Designing a minibinder for AP-2 complex subunit sigma

The target is AP-2 complex subunit sigma from Neurospora crassa.

Target sequence: MLSFILIQNRQGKTRLAKWYVPYSDEEKIKLKGEIHRLVAPRDQKYQSNFVEFRNHKVVYRRYAGLFFCACVDTNDNELAYLEAIHFFVEVLDSFFGNVCELDLVFNFYKVYAILDEVFLAGEIEETSKQVVLTRLEHLDKLE

Starting binder sequence: GLAAEVRRQSERFLPALPDVNESSVRAARAMRRATELARSGRGSTRERLRRIFAEVLIEIRRDPALAENPEMREFMRRLARQYGLERYLQ

In silico complex, binder last:
């Protein structure tokens, strides 16, 4: 089960934060800093895409200068969440057309809507890109 | 051209932009509007860039949280110096 999802740039600036655990505001600030310090310096060549964190695991991928991070239970399947992150990036890329950091900031409501189609209540919900994109067609009309 | 220059400034803007919140979204909208104006404009002139970037500086300056942020202040200062827009820093 997911505890949280964070998208951060190389400087540690948060571009999306989804919390499935009711953290206090103070704890959210600490977690953002801790995740950045944990994932940003890792050498991808010699390290897996997951790391231990506070009796949990952090699963992450780098894309377009951004870190897509998911904190999951120790007993969760890391590979399933890595694939879910990859799928989420593919949906973003298809929806926005070569997604970039500015798209995430300007259209953050749409990004959260896409996230909620892929993940529901801390669980992987949808794995079909076409199904997700079809459900999201209405978001283009809201602009 | 206009589009290339606004893209270069957007690349400097993004590292200076703080965590997503109401203020940072407003600043991002200003930069996105600058990008749109650059694509629709004719001819590449310094005066048109000055007008586009003046609007960006005005929007960032209106928000004290952005205007007092050290990284955003450095972006604003550099942009203003490059295009002679220092009056929008006050």
């Amino acid at each position: 089960m997911l505890s949280f999802i964070l998208i951060q740039n190389r400087q540690g600036k948060t571009r999306l934060a989804k919390w499935y655990v009711p953290y206090s505001d103070e704890e959210k600030i600490k977690l953002k800093g801790e995740i950045h310090r944990l994932v940003a310096p890792r050498d991808q060549k010699y390290q897996s895409n997951f790391v231990e964190f506070r009796n949990h695991k952090v699963v992450y991928r780098r894309y377009a200068g951004l870190f897509f991070c998911a904190c999951v239970d120790t007993n969760d399947n890391e590979l399933a969440y890595l694939e879910a992150i990859h799928f989420f990036v593919e949906v973003l890329d298809s929806f926005f057309g070569n997604v970039c950091e500015l798209d995430l900031v300007f259209n953050f409501y749409k990004v959260y809507a896409i996230l909620d189609e892929v993940f529901l209540a801390g669980e992987i919900e949808e794995t079909s890109k076409q199904v997700v994109l079809t459900r999201l067609e209405h978001l283009d009309k809201l602009e | 051209g206009l589009a290339a220059e606004v893209r270069r400034q957007s690349e400097r803007f993004l590292p200076a932009l703080p965590d997503v919140n109401e203020s940072s979204v407003r600043a991002a909208r200003a930069m996105r509007r600058a990008t749109e104006l650059a694509r629709s404009g004719r001819g590449s002139t310094r005066e048109r860039l000055r007008r586009i970037f003046a609007e960006v500086l005005i929007e960032i300056r209106r928000d004290p949280a952005l205007a007092e942020n050290p990284e955003m202040r450095e972006f604003m200062r550099r942009l203003a110096r490059q295009y002679g827009l220092e009056r929008y820093l006050q």

All structures and outcomes here are computed predictions, and none has been tested by experiment.

Q: What does V20I do to the starting binder, which has no reliable placement on the target and so no known contacts for its loop residue Val20?

A: It is predicted to diminish binding. The variant cannot be placed reliably either, so contacts do not explain the cost of the larger side chain. The starting design remains the current lead.

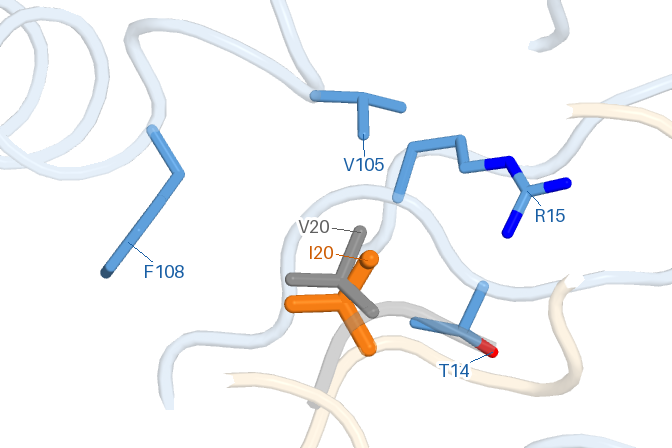
V20I near target Thr14, Arg15, Val105 and Phe108, with the old side chain in gray, the new one in orange and target residues in blue. Only one of the repeated predictions is pictured each time, with dashes for its possible hydrogen bonds; the description keeps to bonds found in a majority of the models.

Q: What about L14W+L17F+A28M, which enlarges residues with no established partners in the binder's first helix, the following loop and the second helix?

A: Predicted affinity is lower, and the variant is dropped. Its position stays uncertain, and the loss cannot be assigned to any one replacement.

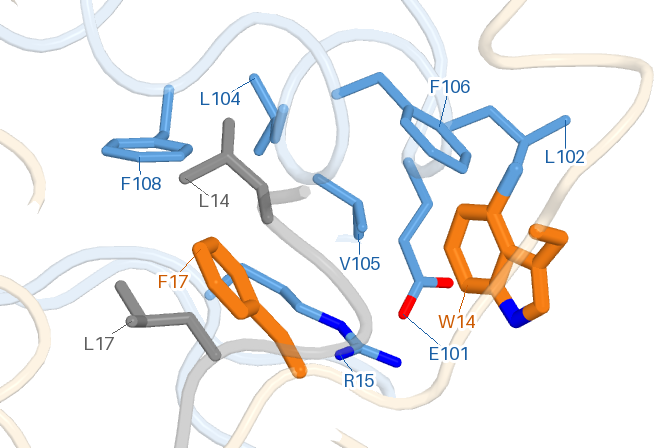
L14W+L17F, with the old binder laid onto the new pose, near target Arg15, Leu102, Val105 and Phe106.

Q: How does L14H fare, putting a polar ring in place of binder Leu14, whose contacts are unknown?

A: The result is a predicted loss, so leucine stays. There is no trustworthy model of the complex from which to draw a reason.

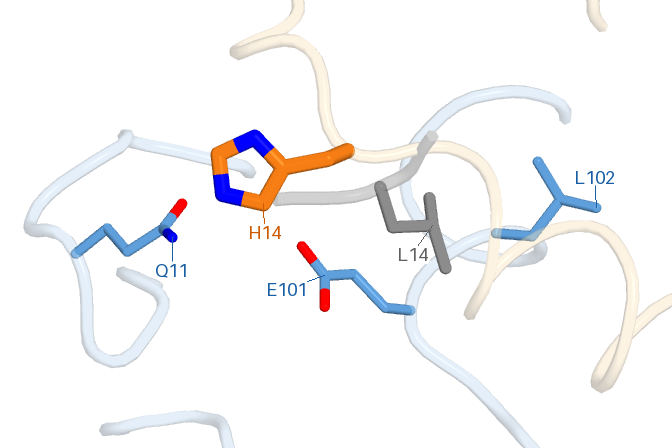
L14H with target Gln11, Glu101 and Leu102.

Q: What happens with V20T, which gives binder position 20, still without a defined partner, a hydroxyl in place of a methyl?

A: Predicted binding is about the same, and valine is retained. Threonine has a similar shape, but the docking is too uncertain to say whether that matters.

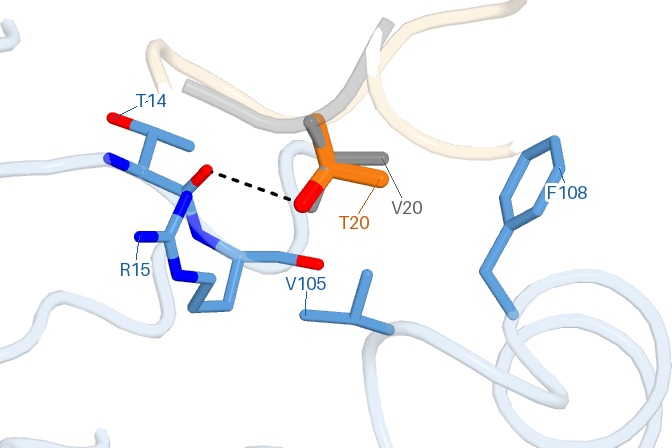
V20T with target Thr14, Arg15, Val105 and Phe108.

Q: What comes of P18E, which exchanges a binder loop proline with no known contacts for an acidic residue?

A: Predicted affinity falls, and proline is kept. Losing its ring may loosen the loop, though no dependable pose is available to support that idea.

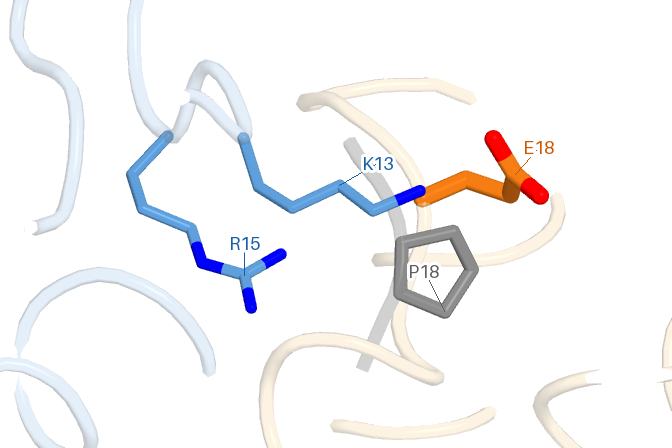
P18E beside target Lys13 and Arg15.

Q: How does S10A+V25H+A28I fare, changing residues without assigned contacts in the binder's first two helices?

A: It brings a large predicted gain and becomes the current lead. The binder now has a well-defined pose: its Ala10 rests against target Phe106, its His25 against target Phe108, and its Ile28 against target Val105, Phe106 and Phe108. Isoleucine plausibly covers this hydrophobic patch better than a small alanine could, but the replacements came together and share the credit.

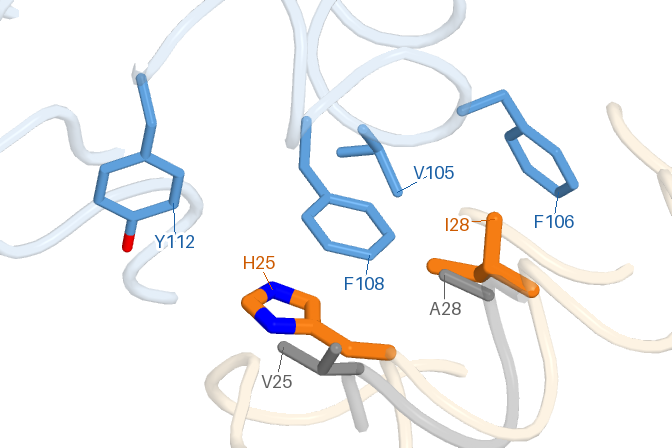
V25H+A28I, with the old binder laid onto the new pose, near target Val105, Phe106, Phe108 and Tyr112.

Q: What follows from P18G+I28L+R87E? In the current lead, the backbone of Pro18 hydrogen bonds to target Arg15, Ile28 covers the hydrophobic patch, and Arg87 in the sixth helix has no lasting target contact.

A: The modelled interface deteriorates, and the variant is set aside. Binder Gly18 and Leu28 keep the same partners, but contacts shift elsewhere. The binder gains a salt bridge from Arg7 to target Asp103 and packing against target Leu102 and Val105. Meanwhile, its Leu17 loses a backbone hydrogen bond to target Arg15, and its Phe13 and Arg32 lose contacts with target Phe106. A looser loop or leucine's different branching may reseat the binder.

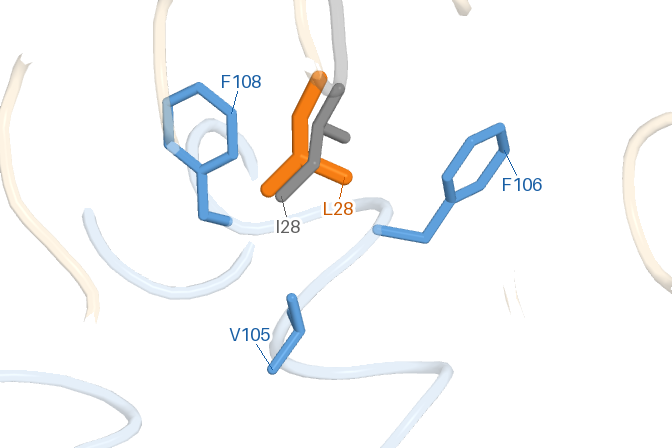
I28L against target Val105, Phe106 and Phe108.

Q: What does L17I+P18G+V20I do to the binder's loop? The backbones of its Leu17 and Pro18 hydrogen bond to target Arg15, while its Val20 touches that arginine and pairs backbone to backbone with target Thr14.

A: Predicted affinity is far lower, and the current lead stands. The variant no longer has a reliable pose. Backbone hydrogen bonds need precise geometry, which a flexible glycine beside a beta-branched isoleucine may disturb, though no single replacement can be blamed.

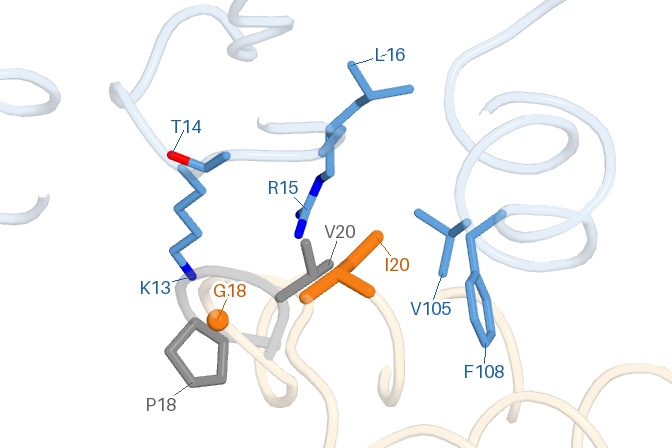
P18G+V20I near target Lys13, Thr14, Arg15, Val105 and Phe108.

Q: What is the effect of H25Y, where the binder's histidine lies against target Phe108?

A: Predicted binding hardly changes, so histidine stays. Tyrosine touches target Phe108 and Tyr109, binder Glu22 hydrogen bonds to target Tyr109, and binder Val20 reaches the hydrophobic patch. However, binder Ile28 loses target Phe108, binder Phe13 loses target Phe106, and binder Arg32 loses a hydrogen bond to target Asn107. These shifts may cancel out.

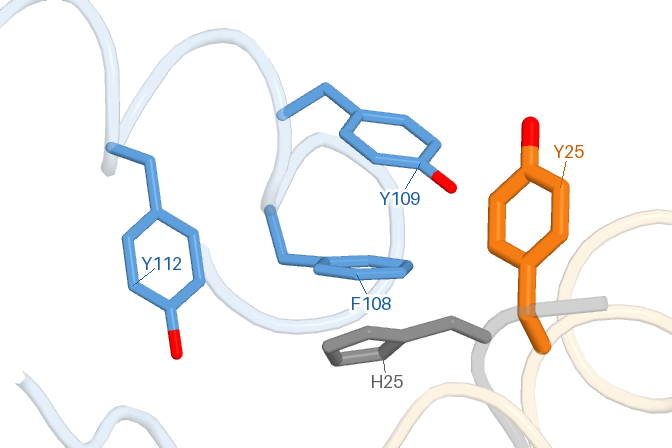
H25Y with target Phe108, Tyr109 and Tyr112.

Q: What about R29E, a charge reversal at a residue of the binder's second helix that leans on target Phe108?

A: It is predicted to boost binding slightly and is carried forward. Glutamate touches the same ring, so contacts do not explain the gain. Relief of charge repulsion in this arginine-rich helix is one possibility.

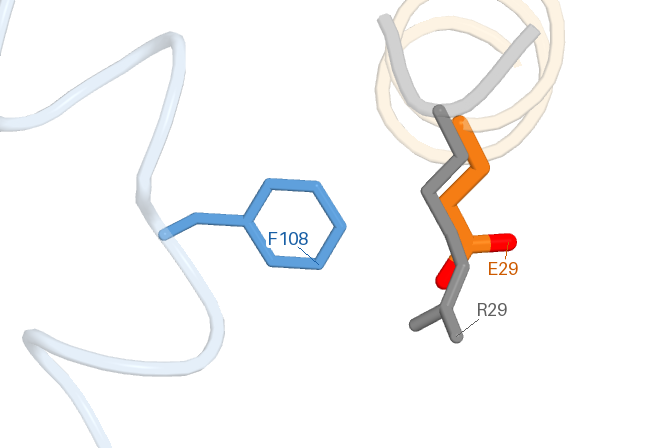
R29E beside target Phe108.

Q: How does P15A+E29D+S44D fare? Binder Glu29 touches target Phe108, while the binder's Pro15 in the first helix and Ser44 in a loop have no consistent partners.

A: A slight predicted gain makes this variant the current lead. The backbone of binder Ala15 hydrogen bonds to target Lys13, and binder Arg32 settles against target Phe106. The shorter aspartate gives up steady contact with the target, suggesting that packing from position 29 is dispensable. Removing proline may help the backbone adjust, but its share is not isolated.

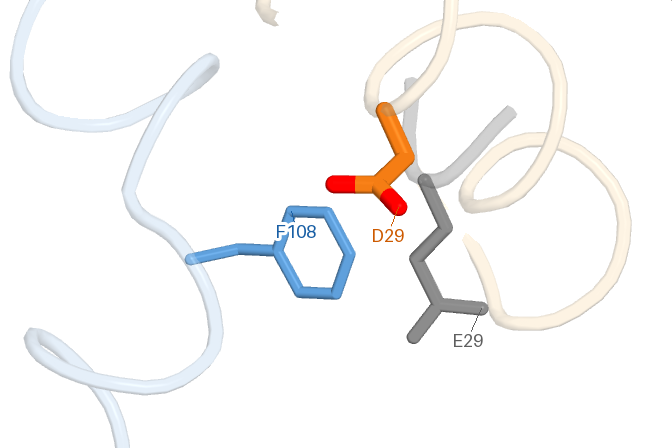
E29D with target Phe108.

Q: What does M31L do, given that this methionine in the binder's second helix touches target Phe106?

A: Predicted affinity is essentially unchanged, and methionine remains. Leucine meets the same ring, and binder Leu17 adds packing against target Arg15. Either hydrophobic side chain appears to serve here.

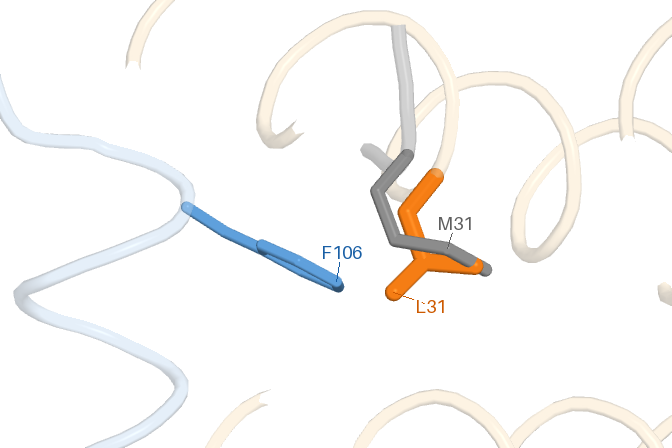
M31L against target Phe106.

Q: How does V20I fare in the current lead, where Val20 bonds to the backbone of target Thr14 and touches target Arg15 and Val105?

A: It makes no appreciable difference to predicted binding and is not adopted. Isoleucine preserves those contacts, and binder Leu17 gains packing against target Arg15. The same replacement was unfavorable in the starting design, so its effect seems to depend on context. Its tolerance here hints that the large loss with L17I+P18G+V20I arose from the other replacements or from the combination.

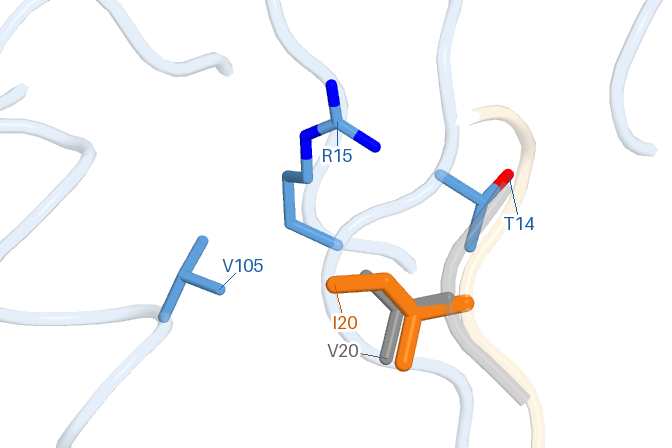
V20I with target Thr14, Arg15 and Val105.

Q: What happens with L14I+V20Q+H25M? Binder Leu14 touches target Glu101, Leu102 and Val105, and its backbone bonds to target Arg15. Binder Val20 meets target Thr14, Arg15 and Val105, and binder His25 meets target Phe108.

A: Predicted affinity stays level, and the current lead is kept. Binder Ile14 loses target Leu102. Binder Gln20 keeps the backbone pairing, touches target Val105 and Phe108, and hydrogen bonds to that valine's backbone. Binder Met25 only grazes target Tyr109, which binder Glu22 now engages, while the binder's Arg7, Ala10 and Ile28 lose some packing. New polar contacts may offset the lost hydrophobic ones.

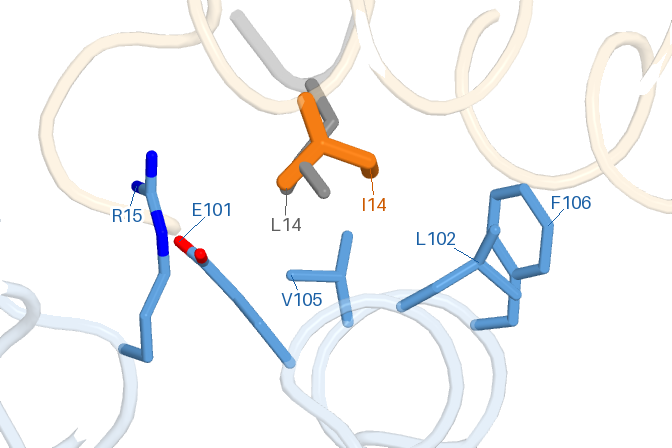
L14I among target Arg15, Glu101, Leu102, Val105 and Phe106.

Q: What comes of R32I, where an arginine in the binder's second helix lies against target Phe106?

A: The modelled interface deteriorates, so arginine stays. Isoleucine touches target Phe106 and Phe108, and binder Asp29 reaches target Phe108 and Tyr109. Yet binder Ile28 loses target Phe106, and binder Arg7 loses target Leu102. A branched side chain may crowd its neighbor one helical turn away, whereas flexible arginine can lie along an aromatic ring.

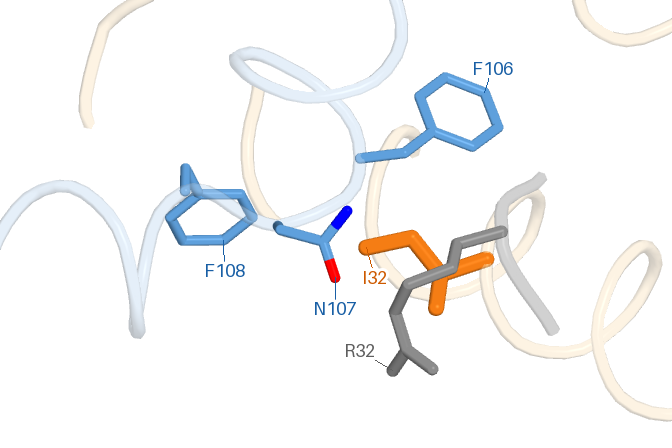
R32I near target Phe106, Asn107 and Phe108.

Q: What about V20I+H25Y+Q82E? Binder Val20 contacts target Thr14, Arg15 and Val105, binder His25 contacts target Phe108, and Gln82 in the binder's fifth helix has no regular partner.

A: There is no clear predicted gain or loss, and the variant is not kept. Isoleucine retains valine's contacts, tyrosine holds target Phe108 while hydrogen bonding to target Tyr112, and binder Leu17 adds packing against target Arg15. The glutamate makes no lasting contact. The new hydrogen bond may merely replace one with water.

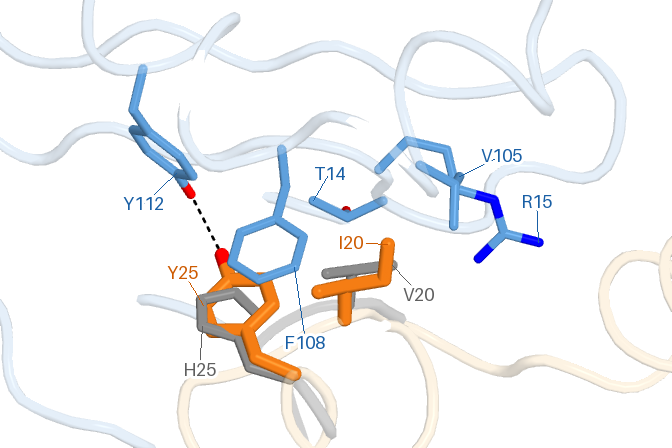
V20I+H25Y with target Thr14, Arg15, Val105, Phe108 and Tyr112.

Q: What does H25P+I28V+R48E do? Binder His25 and Ile28 both touch target Phe108, the isoleucine also meets target Val105 and Phe106, and Arg48 in the binder's third helix has no stable target contact.

A: It is predicted to diminish binding slightly and is dropped. Binder Val28 keeps only target Val105 and Phe106, and neither the proline nor the glutamate engages the target steadily. Reduced coverage of target Phe108 is a likely cause, though proline could also alter the helix.

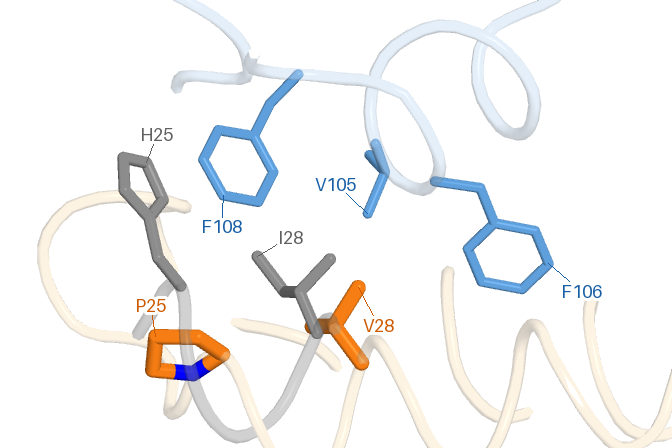
H25P+I28V near target Val105, Phe106 and Phe108.

Q: What is the effect of T45V, at a threonine in the binder's third helix with no persistent target contact?

A: Predicted affinity is slightly higher, and the variant becomes the current lead. Valine has no persistent contact either, so any benefit is presumably indirect, perhaps through the binder's own fold.

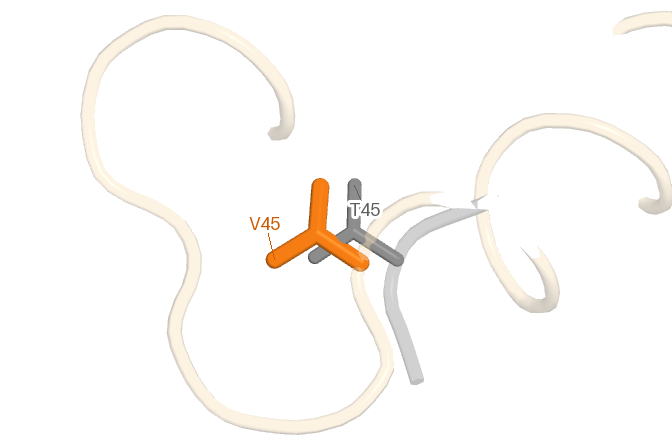
T45V, with no target residue close enough to be drawn.

The best design overall carries S10A+P15A+V25H+A28I+R29D+S44D+T45V. It has a confidently modelled interface and is predicted to bind far better than the starting design.

Final binder sequence: GLAAEVRRQAERFLAALPDVNESSHRAIDAMRRATELARSGRGDVRERLRRIFAEVLIEIRRDPALAENPEMREFMRRLARQYGLERYLQ

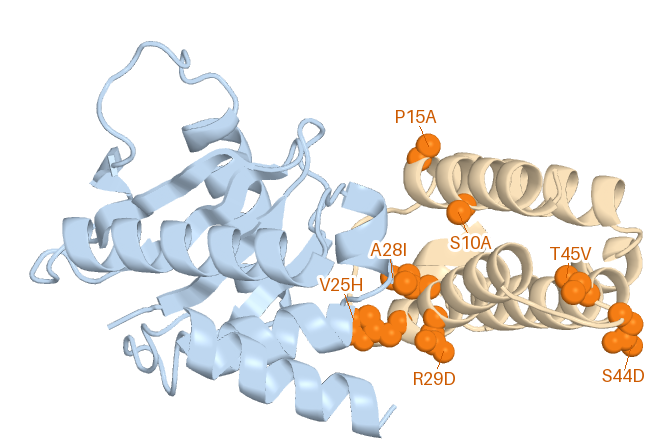
The whole final complex, with the target in pale blue, the binder in pale orange and side chains that differ from the start as orange spheres.

The predictions favor a binder that covers the target's hydrophobic patch of Leu102, Val105, Phe106 and Phe108. The binder's first helix contributes a small Ala10 and an aliphatic Leu14. Its second helix places Ile28 across the patch, a ring at position 25 against target Phe108, and Met31, Arg32 and Thr35 around target Phe106. Histidine and tyrosine serve about equally at binder position 25, as do methionine and leucine at 31, while arginine is preferred to isoleucine at 32. The only large predicted gain comes from introducing binder Ala10, His25 and Ile28 together.

The predictions also favor preserving the binder's loop. The backbones of its Leu14, Leu17 and Pro18 hydrogen bond to target Arg15, its Asp19 and Val20 bond to target Thr14, and the acidic Asp19 forms a salt bridge with target Lys32. Once the pose is established, binder position 20 accepts valine or isoleucine.

Predicted losses argue against combinations that put glycine at binder position 18, or that withdraw positions 25 and 28 from target Phe108. Extra contacts with target Tyr109 or Tyr112 come with no net predicted gain, so keeping the central packing and the loop's hydrogen bonds appears to matter more than widening the interface.